The target is a cupin type-2 domain-containing protein from Flavihumibacter; the sequence shown may be one domain of it.

Target sequence: MLHLNDIPAKEFLPGLFGKMLHGESSTLGVWEIRKGAVIPEHSHVNEQITYITEGELQMTIGGKTTVFGPGNVQVIPPNVPHSGLALTDCRVIDSWTPVREAYR

Starting antibody, VH and VL: VH: EVKLEESGGGLVQPGGSMKLSCAASGFTFELFLMDWVRQSPEKGLEWVAEIFVKSYGYATNYAESVKGRFTISRDDSRSVVYLQMNNLKPEDTGIYYCTGQILRYWGQGTTLTVSS VL: DIVLTQSPASLAVSLGQRATISCRASESLYKGFSSYLNWFQQKAGQPPKFLIYAASSLESGVPARFSGSGSGTDFSLIIHPVEEDDTAVYFCQQTKRDPYTFGGGTKLEIK

Modelled complex:
């Protein structure tokens, strides 16, 4: 059993601080995203499930822009382009299947 | 390369008005939260105003000392941030900096002097 | 408002030596995974330049002789070894909550 405090945070992009837990088939990521941080448009083969627990995050997914708040969840299918802008400080939980090798 | 260029400063009498402009380039302007920060010998560096992006209704926040007198706005098609300053006071004197991405990027500043 | 108190107000350091600049916050700046304390350098006649964010993370292009430490309320900016180009005023700044606030500055001179 791991506690989140035992996982070191890493800055993956400016203002995007994450803790990653890699299983055999999936990755769980816990993010703190600083207000004003920009997440450039990207895509990946992994199916992603995004869960906003705190803050307001603008997301553009497949060309559609919306503002996600606490409690919002979204499936991002494989290879769908997506980007983000933190309108406040945010706490976000992502899962990826298969394992997000880029974050190892 | 991020560039921010302020203009519109100068000398103005107390009670007067002035509008500052900030031309931005080198980034996707509509994705950046923008701020004004001022600097004076008496008060040092002082945050003045912020403006959010279109998806957040261009929401704004102001320092208490300027509420009701200053208005921040933006024109995404021109990549410009404005600061309309009304009912100016001597204590508003200083160098005004346009900043982006929560004070990460700074322009060179434009000087406002409020004096009789 | 979060008050940031810097010390010393000025500092003279010999070329090649260590400079240490302190910043104390009136409340903890830690939230989530990091502290919301930044450091800026301002050379005469220039705007502030972003140096360090999250207490210890160097902005791209900042020399490795700059470092930041601390968490919570007590923070330090360390310059080692000090070079001629480091003559400037250094400010700490917080973005934990509105209004964003700055320290009063520390003037560094090379003697």
């Amino acid at each position: 059993m791991l506690h989140l405090n035992d996982i070191p945070a890493k800055e993956f992009l400016p203002g995007l601080f994450g803790k990653m837990l890699h299983g055999e088939s999936s990755t769980l990521g816990v993010w703190e995203i600083r207000k004003g941080a920009v997440i450039p448009e990207h895509s990946h083969v992994n199916e992603q499930i995004t869960y906003i627990t705190e803050g307001e995050l603008q997301m553009t997914i497949g060309g559609k822009t919306t503002v996600f708040g606490p409690g919002n969840v979204q499936v991002i299918p494989p290879n769908v382009p997506h980007s983000g802008l933190a309108l406040t400080d945010c706490r976000v939980i992502d899962s990826w299947t298969p394992v997000r090798e880029a974050y190892r | 390369e991020v560039k921010l260029e302020e203009s519109g400063g100068g000398l103005v009498q107390p009670g007067g008005s002035m509008k500052l402009s900030c031309a931005a380039s080198g980034f996707t302007f509509e994705l950046f939260l923008m701020d004004w920060v001022r600097q004076s010998p008496e008060k040092g560096l002082e945050w003045v105003a912020e403006i959010f992006v279109k998806s957040y209704g261009y929401a704004t926040n102001y320092a208490e000392s300027v509420k009701g007198r200053f208005t921040i706005s933006r024109d995404d098609s021109r990549s410009v941030v404005y600061l309309q300053m009304n009912n100016l006071k001597p204590e508003d004197t200083g160098i005004y900096y346009c900043t982006g991405q929560i004070l990460r990027y700074w322009g060179q500043g434009t000087t406002l002097t409020v004096s009789s | 408002d979060i008050v940031l108190t810097q010390s010393p107000a000025s500092l003279a350091v010999s070329l090649g030596q260590r400079a240490t600049i302190s910043c104390r916050a009136s409340e903890s700046l830690y939230k989530g995974f990091s502290s919301y304390l930044n450091w800026f350098q301002q050379k005469a006649g220039q705007p502030p330049k972003f140096l360090i964010y999250a207490a210890s993370s160097l902005e791209s292009g900042v020399p490795a002789r700059f470092s930041g430490s601390g968490s919570g309320t007590d923070f330090s900016l360390i310059i080692h070894p000090v070079e001629e180009d480091d003559t400037a005023v250094y400010f700490c700044q917080q973005t934990k909550r509105d209004p964003y606030t700055f320290g009063g500055g520390t003037k560094l001179e090379i003697k």

Residues are numbered sequentially along each chain as shown. Everything here, structures and effects alike, is computed: a structure prediction model's view of the interface decided each label, and no assay was run.

The first candidate combined VH S55V, in CDR-H2, with VL G32A/F33G, neighbours in CDR-L1. The set was predicted to be strongly damaging, and the starting design remained the baseline. In that baseline, VH S55 hydrogen-bonded to target Q58, and VL F33 lay against a broad patch including A9, F17, V30 and W31. VL G32 only came near E32 and R91. The model could not settle on a reliable pose for the candidate, so its new contacts are unknown. Losing the whole aromatic ring at VL 33 is a likely contributor, but the three substitutions were not separated.

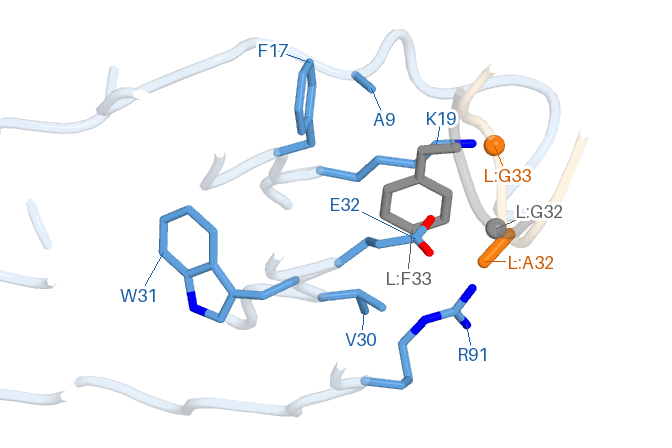
VL F33G and G32A laid onto the earlier design's pose, near target F17, V30, W31 and R91; old side chains are gray, new ones orange and target residues blue. The close-ups each come from a single predicted structure, whose polar contacts are dashed; only those that persist from model to model count as bonds in the text.

The second candidate changed only VL G32L, in CDR-L1. It was predicted to be tolerated, with no real change in affinity, and the baseline stood. Glycine had offered almost nothing to the target; leucine packed against E32 and R91. Elsewhere, VL F33 gave up its contact with R91 and VH F32 its contact with V38, while VH F52 picked up L87. The new leucine contacts may simply have been offset by those losses.

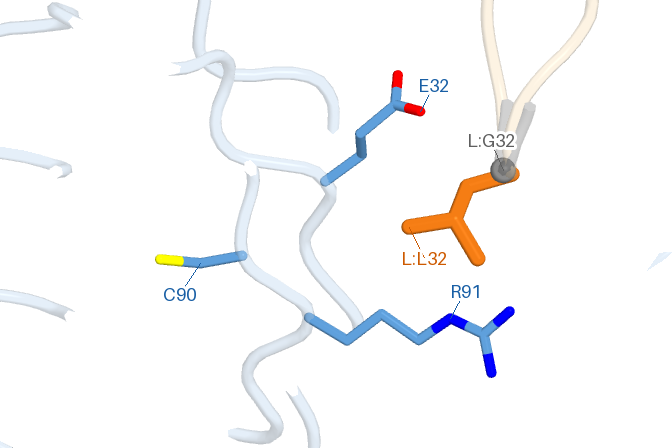
VL G32L beside target E32, C90 and R91.

Next came VL S57I, in CDR-L2. This single substitution was predicted to be advantageous, and it was carried into the baseline. Serine had sat near target E11 without a firm contact, whereas isoleucine packed onto F17. A greasy side chain meeting an aromatic one is a sensible source for the gain. In the same model, VH Q101 also formed a side-chain hydrogen bond to the backbone of G36.

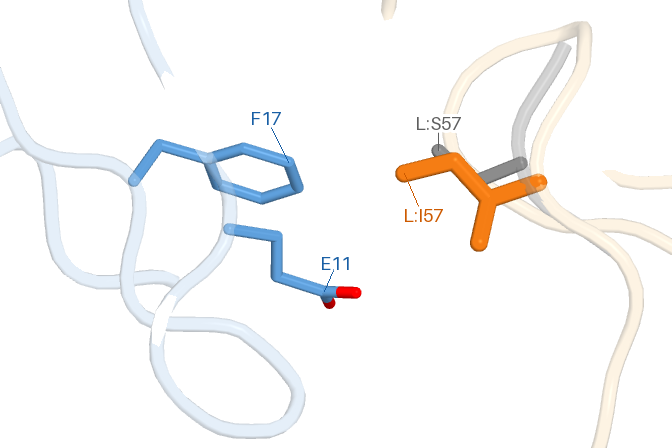
VL S57I with target E11 and F17.

On that new baseline, a candidate joined VH F52L, in CDR-H2, with VL K31A, in CDR-L1, and VL Y100F, in CDR-L3. Predicted affinity fell steeply, and the candidate was dropped. Before the change, VH F52 packed on target K35 and L87, VL K31 formed a salt bridge with D89, and VL Y100 hydrogen-bonded to K35. No trustworthy pose came back, so the new contacts can't be read. Alanine cannot pair with D89, and phenylalanine lacks tyrosine's hydroxyl; either loss could have hurt, and the data don't divide the blame.

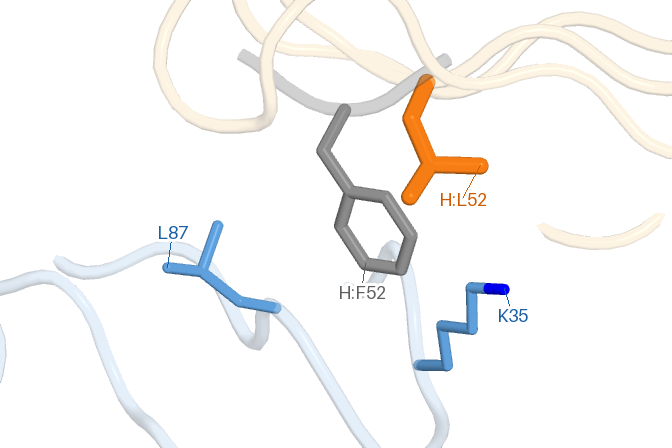
VH F52L with target K35 and L87.

Another triple followed: VH L31F in CDR-H1, VH Y56F in CDR-H2 and VL Y53P in the framework. Together they were predicted to be tolerated, leaving the baseline as it was. VH F31 still made only glancing contact. VH F56 kept its packing on target L87 but lost E56, and VL P53 gave up a hydrogen bond to E11 while packing on F17. The side chain of VH Q101 also lost its bond to the G36 backbone. The group's near-neutral result suggests that gains and losses balanced, though it can't show that each substitution is harmless alone.

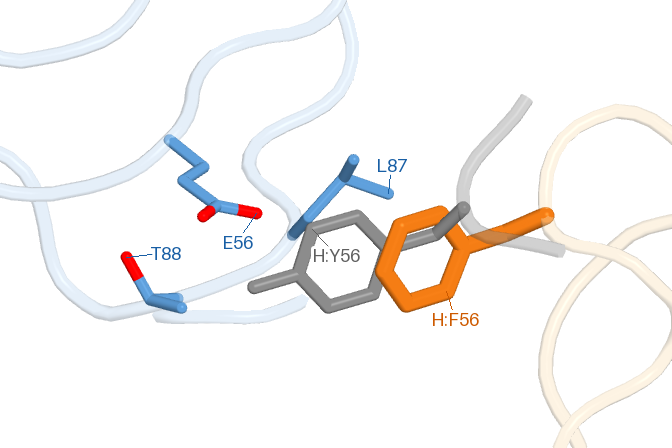
VH Y56F near target E56, L87 and T88.

VL F33W then went in by itself, at the CDR-L1 position already met as glycine. It was predicted to be neutral, so phenylalanine stayed in the baseline. Tryptophan kept the whole patch, from A9 and F17 to W31 and R91, and added G18. The backbone at this position also hydrogen-bonded to target E32. One large aromatic had replaced another, which probably explains why so little changed.

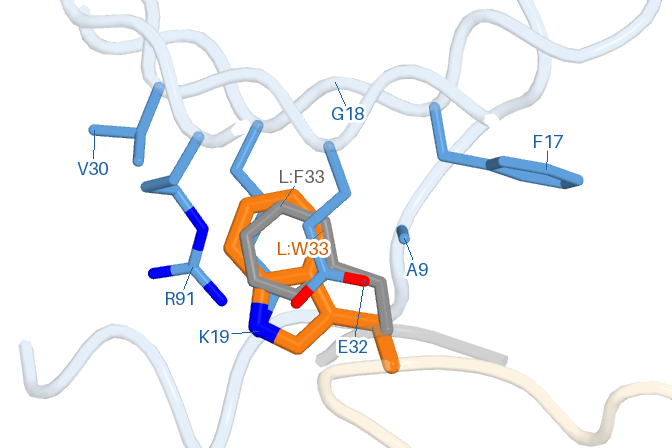
VL F33W with target residues including F17, G18, V30 and R91.

The same VL F33W returned alongside VL S34T, its CDR-L1 neighbour, and VH I102V, in CDR-H3. This combination was predicted to be advantageous, and all three substitutions joined VL S57I in the baseline. VL T34 kept the hydrogen bond to target R34 and gained packing on F17, while VH V102 still packed on K35. Since VL F33W alone had been neutral, the improvement needed something from S34T, I102V or the combination. Threonine's extra methyl group against F17 is one plausible source.

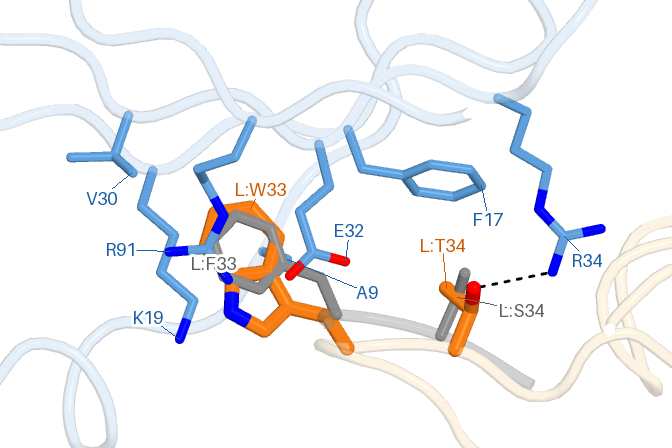
VL F33W and S34T with target F17, E32, R34 and R91.

From there, a candidate brought together VH L33I in CDR-H1, VH Q101K in CDR-H3 and VL S35D in CDR-L1. Predicted affinity fell, and none of the three was kept. VH I33 held on to target K35 but exchanged G36 for L87. VH K101 made no lasting contact, where glutamine's side chain had hydrogen-bonded to the G36 backbone. VL D35 preserved the existing backbone hydrogen bond to R34. The lost glutamine bond is a reasonable suspect, but this candidate can't prove it.

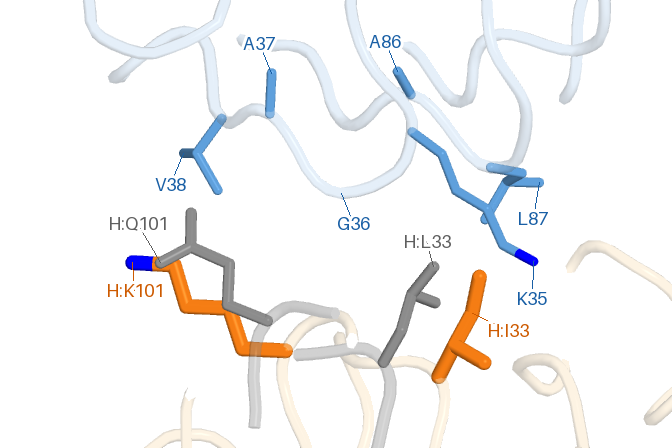
VH L33I and Q101K near target K35, G36 and L87.

VL S35D was also modelled alone. It was predicted to be tolerated, with affinity about level, and the baseline was unchanged. The hydrogen bond to target R34 came from this residue's backbone, and it survived the swap. An acid might be expected to pair with arginine, but no salt bridge appeared, which fits the flat result. It also makes D35 an unlikely sole culprit in the preceding triple.

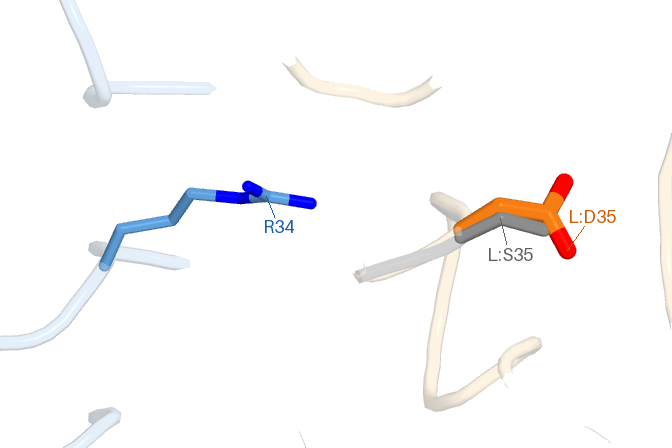
VL S35D beside target R34.

Three isoleucines came next, all in VH: L31I/L33I in CDR-H1 and F52I in CDR-H2. The set was predicted to be neutral, and it was not adopted. VH I31 gained packing on target V38, I33 kept K35 but lost G36, and I52 retained only a weak approach to K35 and L87. VL Y100 also lost its hydrogen bond to K35. The new V38 contact may have compensated for some of this; all three replacements were at least still hydrophobic.

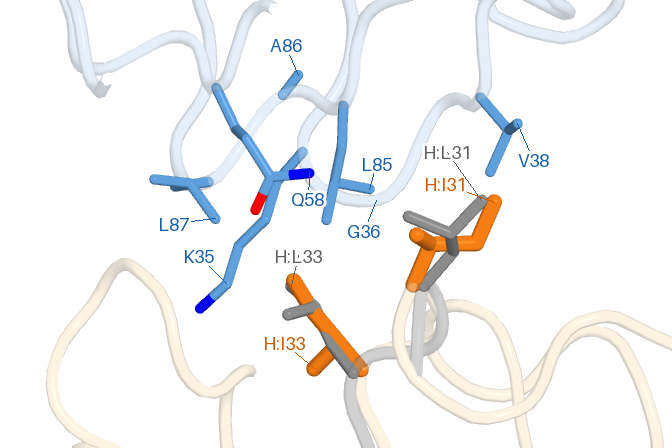
VH L31I and L33I near target K35, V38, L85 and L87.

VH L31I/L33I appeared again, now with VL T95D in CDR-L3. Once more the candidate was predicted to be tolerated, and the baseline held. The two isoleucines behaved as before, one packing on target V38 and the other on K35. VL T95 had made no steady contact, while D95 formed a salt bridge with R34. The opposite charges did meet, yet predicted affinity did not rise; the contacts alone don't say why.

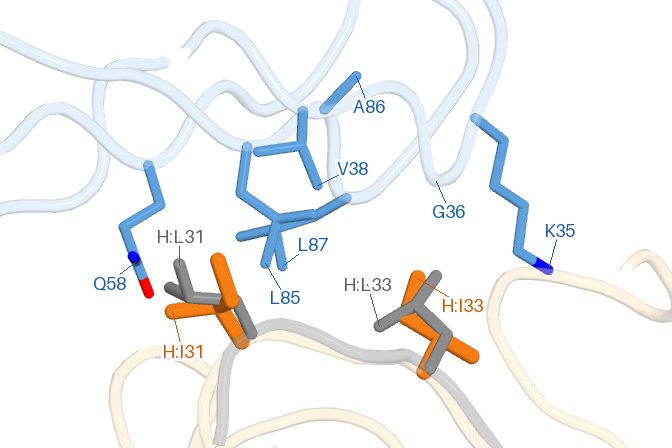
VH L31I and L33I near target K35, V38, L85 and L87, from the candidate that also carried VL T95D.

VL Y36W, in CDR-L1, was a single substitution. It was predicted to be damaging, so tyrosine stayed. Tyrosine had packed on both target R34 and D89; tryptophan kept R34 and lost D89. Aromatic character alone was evidently not enough here, and the larger ring system may have fitted the spot less well.

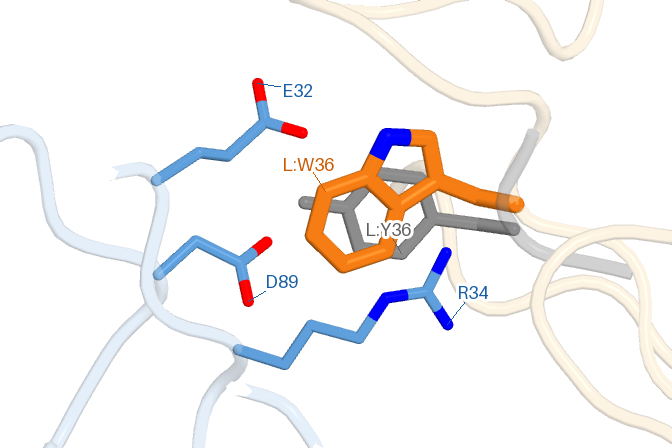
VL Y36W near target E32, R34 and D89.

The following candidate put VH L33Q in CDR-H1, VH Y56R in CDR-H2 and VL Y100D in CDR-L3. It was predicted to be severely damaging and was set aside. Some new contacts looked attractive: VH Q33 hydrogen-bonded to target K35, and VH R56 formed a salt bridge with E56. But R56 lost V67 and L87, VL D100 made no steady contact in place of tyrosine's hydrogen bond to K35, and VH F52 and V53 both lost packing. The new polar bonds probably could not replace that much hydrophobic contact.

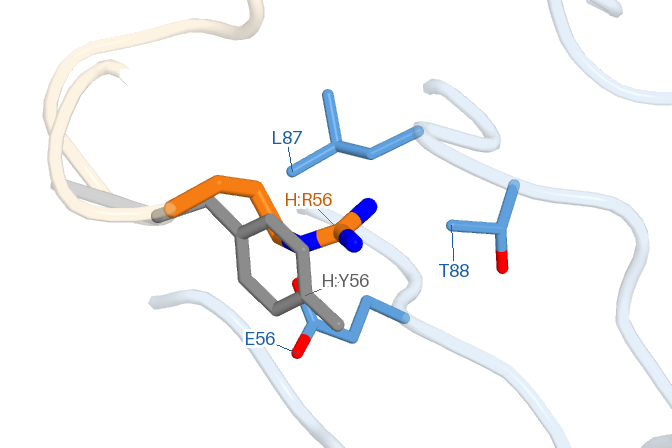
VH Y56R with target E56, L87 and T88, the old binder laid onto the new pose.

VH L31I was then examined on its own in CDR-H1. It was predicted to be tolerated, and leucine remained in the baseline. Isoleucine packed on target V38, where leucine had only hovered near V38, Q58 and L85. The two side chains are similar in size and greasiness, so a small effect is unsurprising.

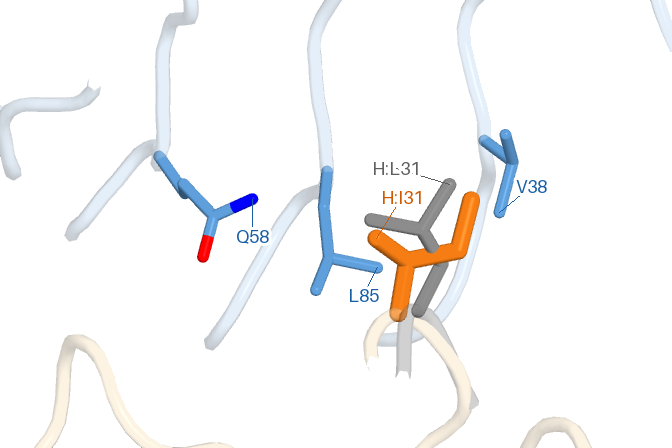
VH L31I near target V38, Q58 and L85.

Another VH triple paired L31F/L33P, in CDR-H1, with Y56T, in CDR-H2. Predicted affinity dropped heavily, and the baseline survived. VH P33 moved from target K35 and G36 to L87. VH T56 retained only a faint touch on L87, having lost E56 and V67. VH L31F had already featured in a tolerated set, so suspicion leans towards L33P and Y56T, without separating them. Threonine is much smaller than tyrosine and could not cover the same surface.

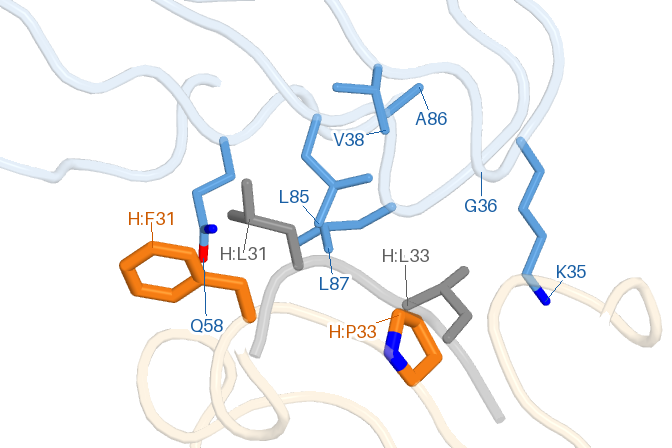
VH L31F and L33P near target K35, G36, V38 and L87.

VH F52W/S55G, both in CDR-H2, were combined with VL G32D in CDR-L1. The candidate was predicted to be very damaging, and nothing was carried forward. The baseline had VH F52 on target K35 and L87, and VH S55 hydrogen-bonded to Q58. The model gave no dependable pose, so the fate of those contacts is unknown. Glycine has no side chain with which to replace serine's bond, but the other two substitutions may share the blame.

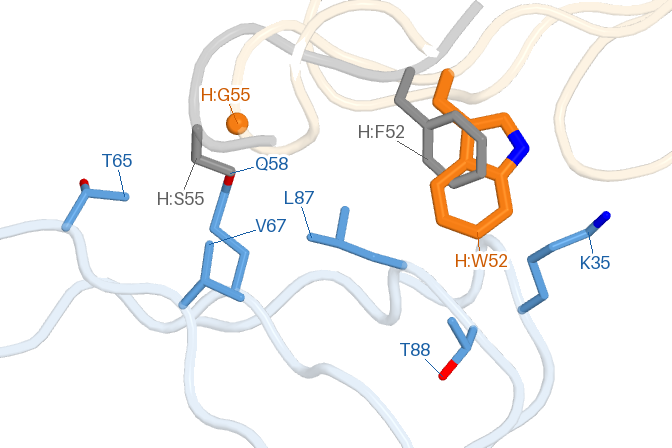
VH F52W and S55G near target K35, Q58, V67 and L87.

VH L33N tested the CDR-H1 position in isolation. It was predicted to be damaging, and the baseline kept leucine. Asparagine's side chain hydrogen-bonded to the backbone of target L87, but the packing on K35 and G36 disappeared. VH F52 also let go of K35, although VH F32 gained V38 and L85. One polar bond seems to have been a poor trade for leucine's hydrophobic contact.

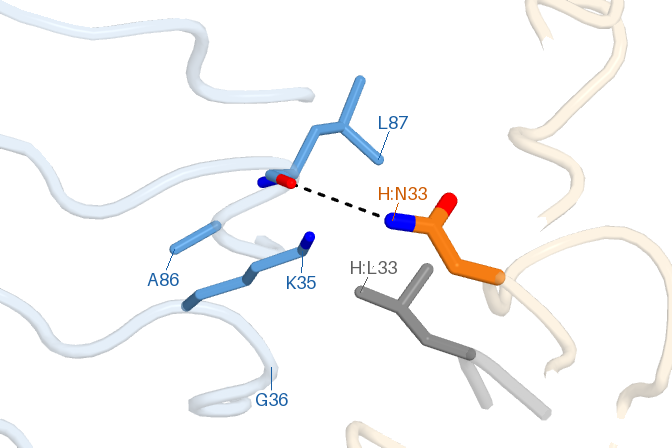
VH L33N near target K35, G36, A86 and L87.

The overall best was therefore the baseline carrying VL S57I, VL F33W/S34T and VH I102V, with a predicted improvement over the start that was large.

Final design, VH and VL: VH: EVKLEESGGGLVQPGGSMKLSCAASGFTFELFLMDWVRQSPEKGLEWVAEIFVKSYGYATNYAESVKGRFTISRDDSRSVVYLQMNNLKPEDTGIYYCTGQVLRYWGQGTTLTVSS VL: DIVLTQSPASLAVSLGQRATISCRASESLYKGWTSYLNWFQQKAGQPPKFLIYAASILESGVPARFSGSGSGTDFSLIIHPVEEDDTAVYFCQQTKRDPYTFGGGTKLEIK

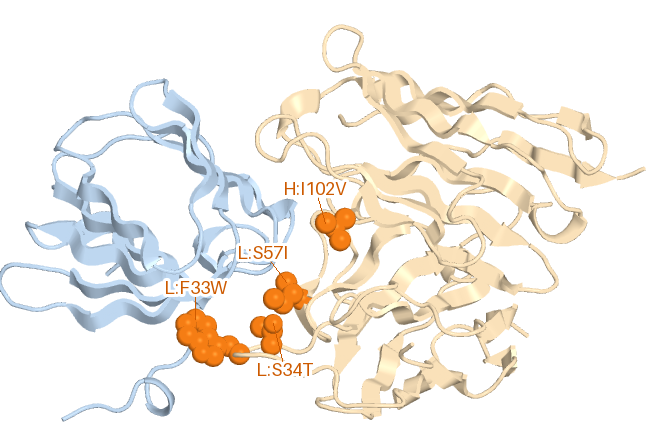
The whole final complex, target in pale blue and binder in pale orange, with the side chains that differ from the start as orange spheres.

So what does this target appear to want? On the light chain, the predictions favor a large aromatic at VL 33, where phenylalanine and tryptophan performed alike, and a greasy residue at VL 57 to meet target F17. That second point is the cleanest, because S57I improved the design alone. Threonine at VL 34 is promising, but its gain came in company. VL 36 favors tyrosine over tryptophan.

On the heavy chain, VH 33 should stay hydrophobic: isoleucine was tolerated in two sets, while asparagine alone was damaging. Glutamine and proline appeared only in failing groups. At VH 56, a broad aromatic looks safest, since phenylalanine sat in a tolerated set and arginine and threonine in poor ones. Serine at VH 55 is worth keeping, with its bond to target Q58, though neither replacement was isolated.

Charge matters too, with less certainty. VH E50 pairs with target K35 and VL K31 with D89, so keeping those charges is prudent; the first was never varied, and the second only within a group. VL Y100 also reaches K35, yet one tolerated candidate lost that bond. VH 31, VL 32 and VL 35 accepted certain single changes without much effect. The main thing to avoid is giving up hydrophobic cover for one new polar bond: here, an added hydrogen bond or salt bridge did not by itself bring a predicted gain.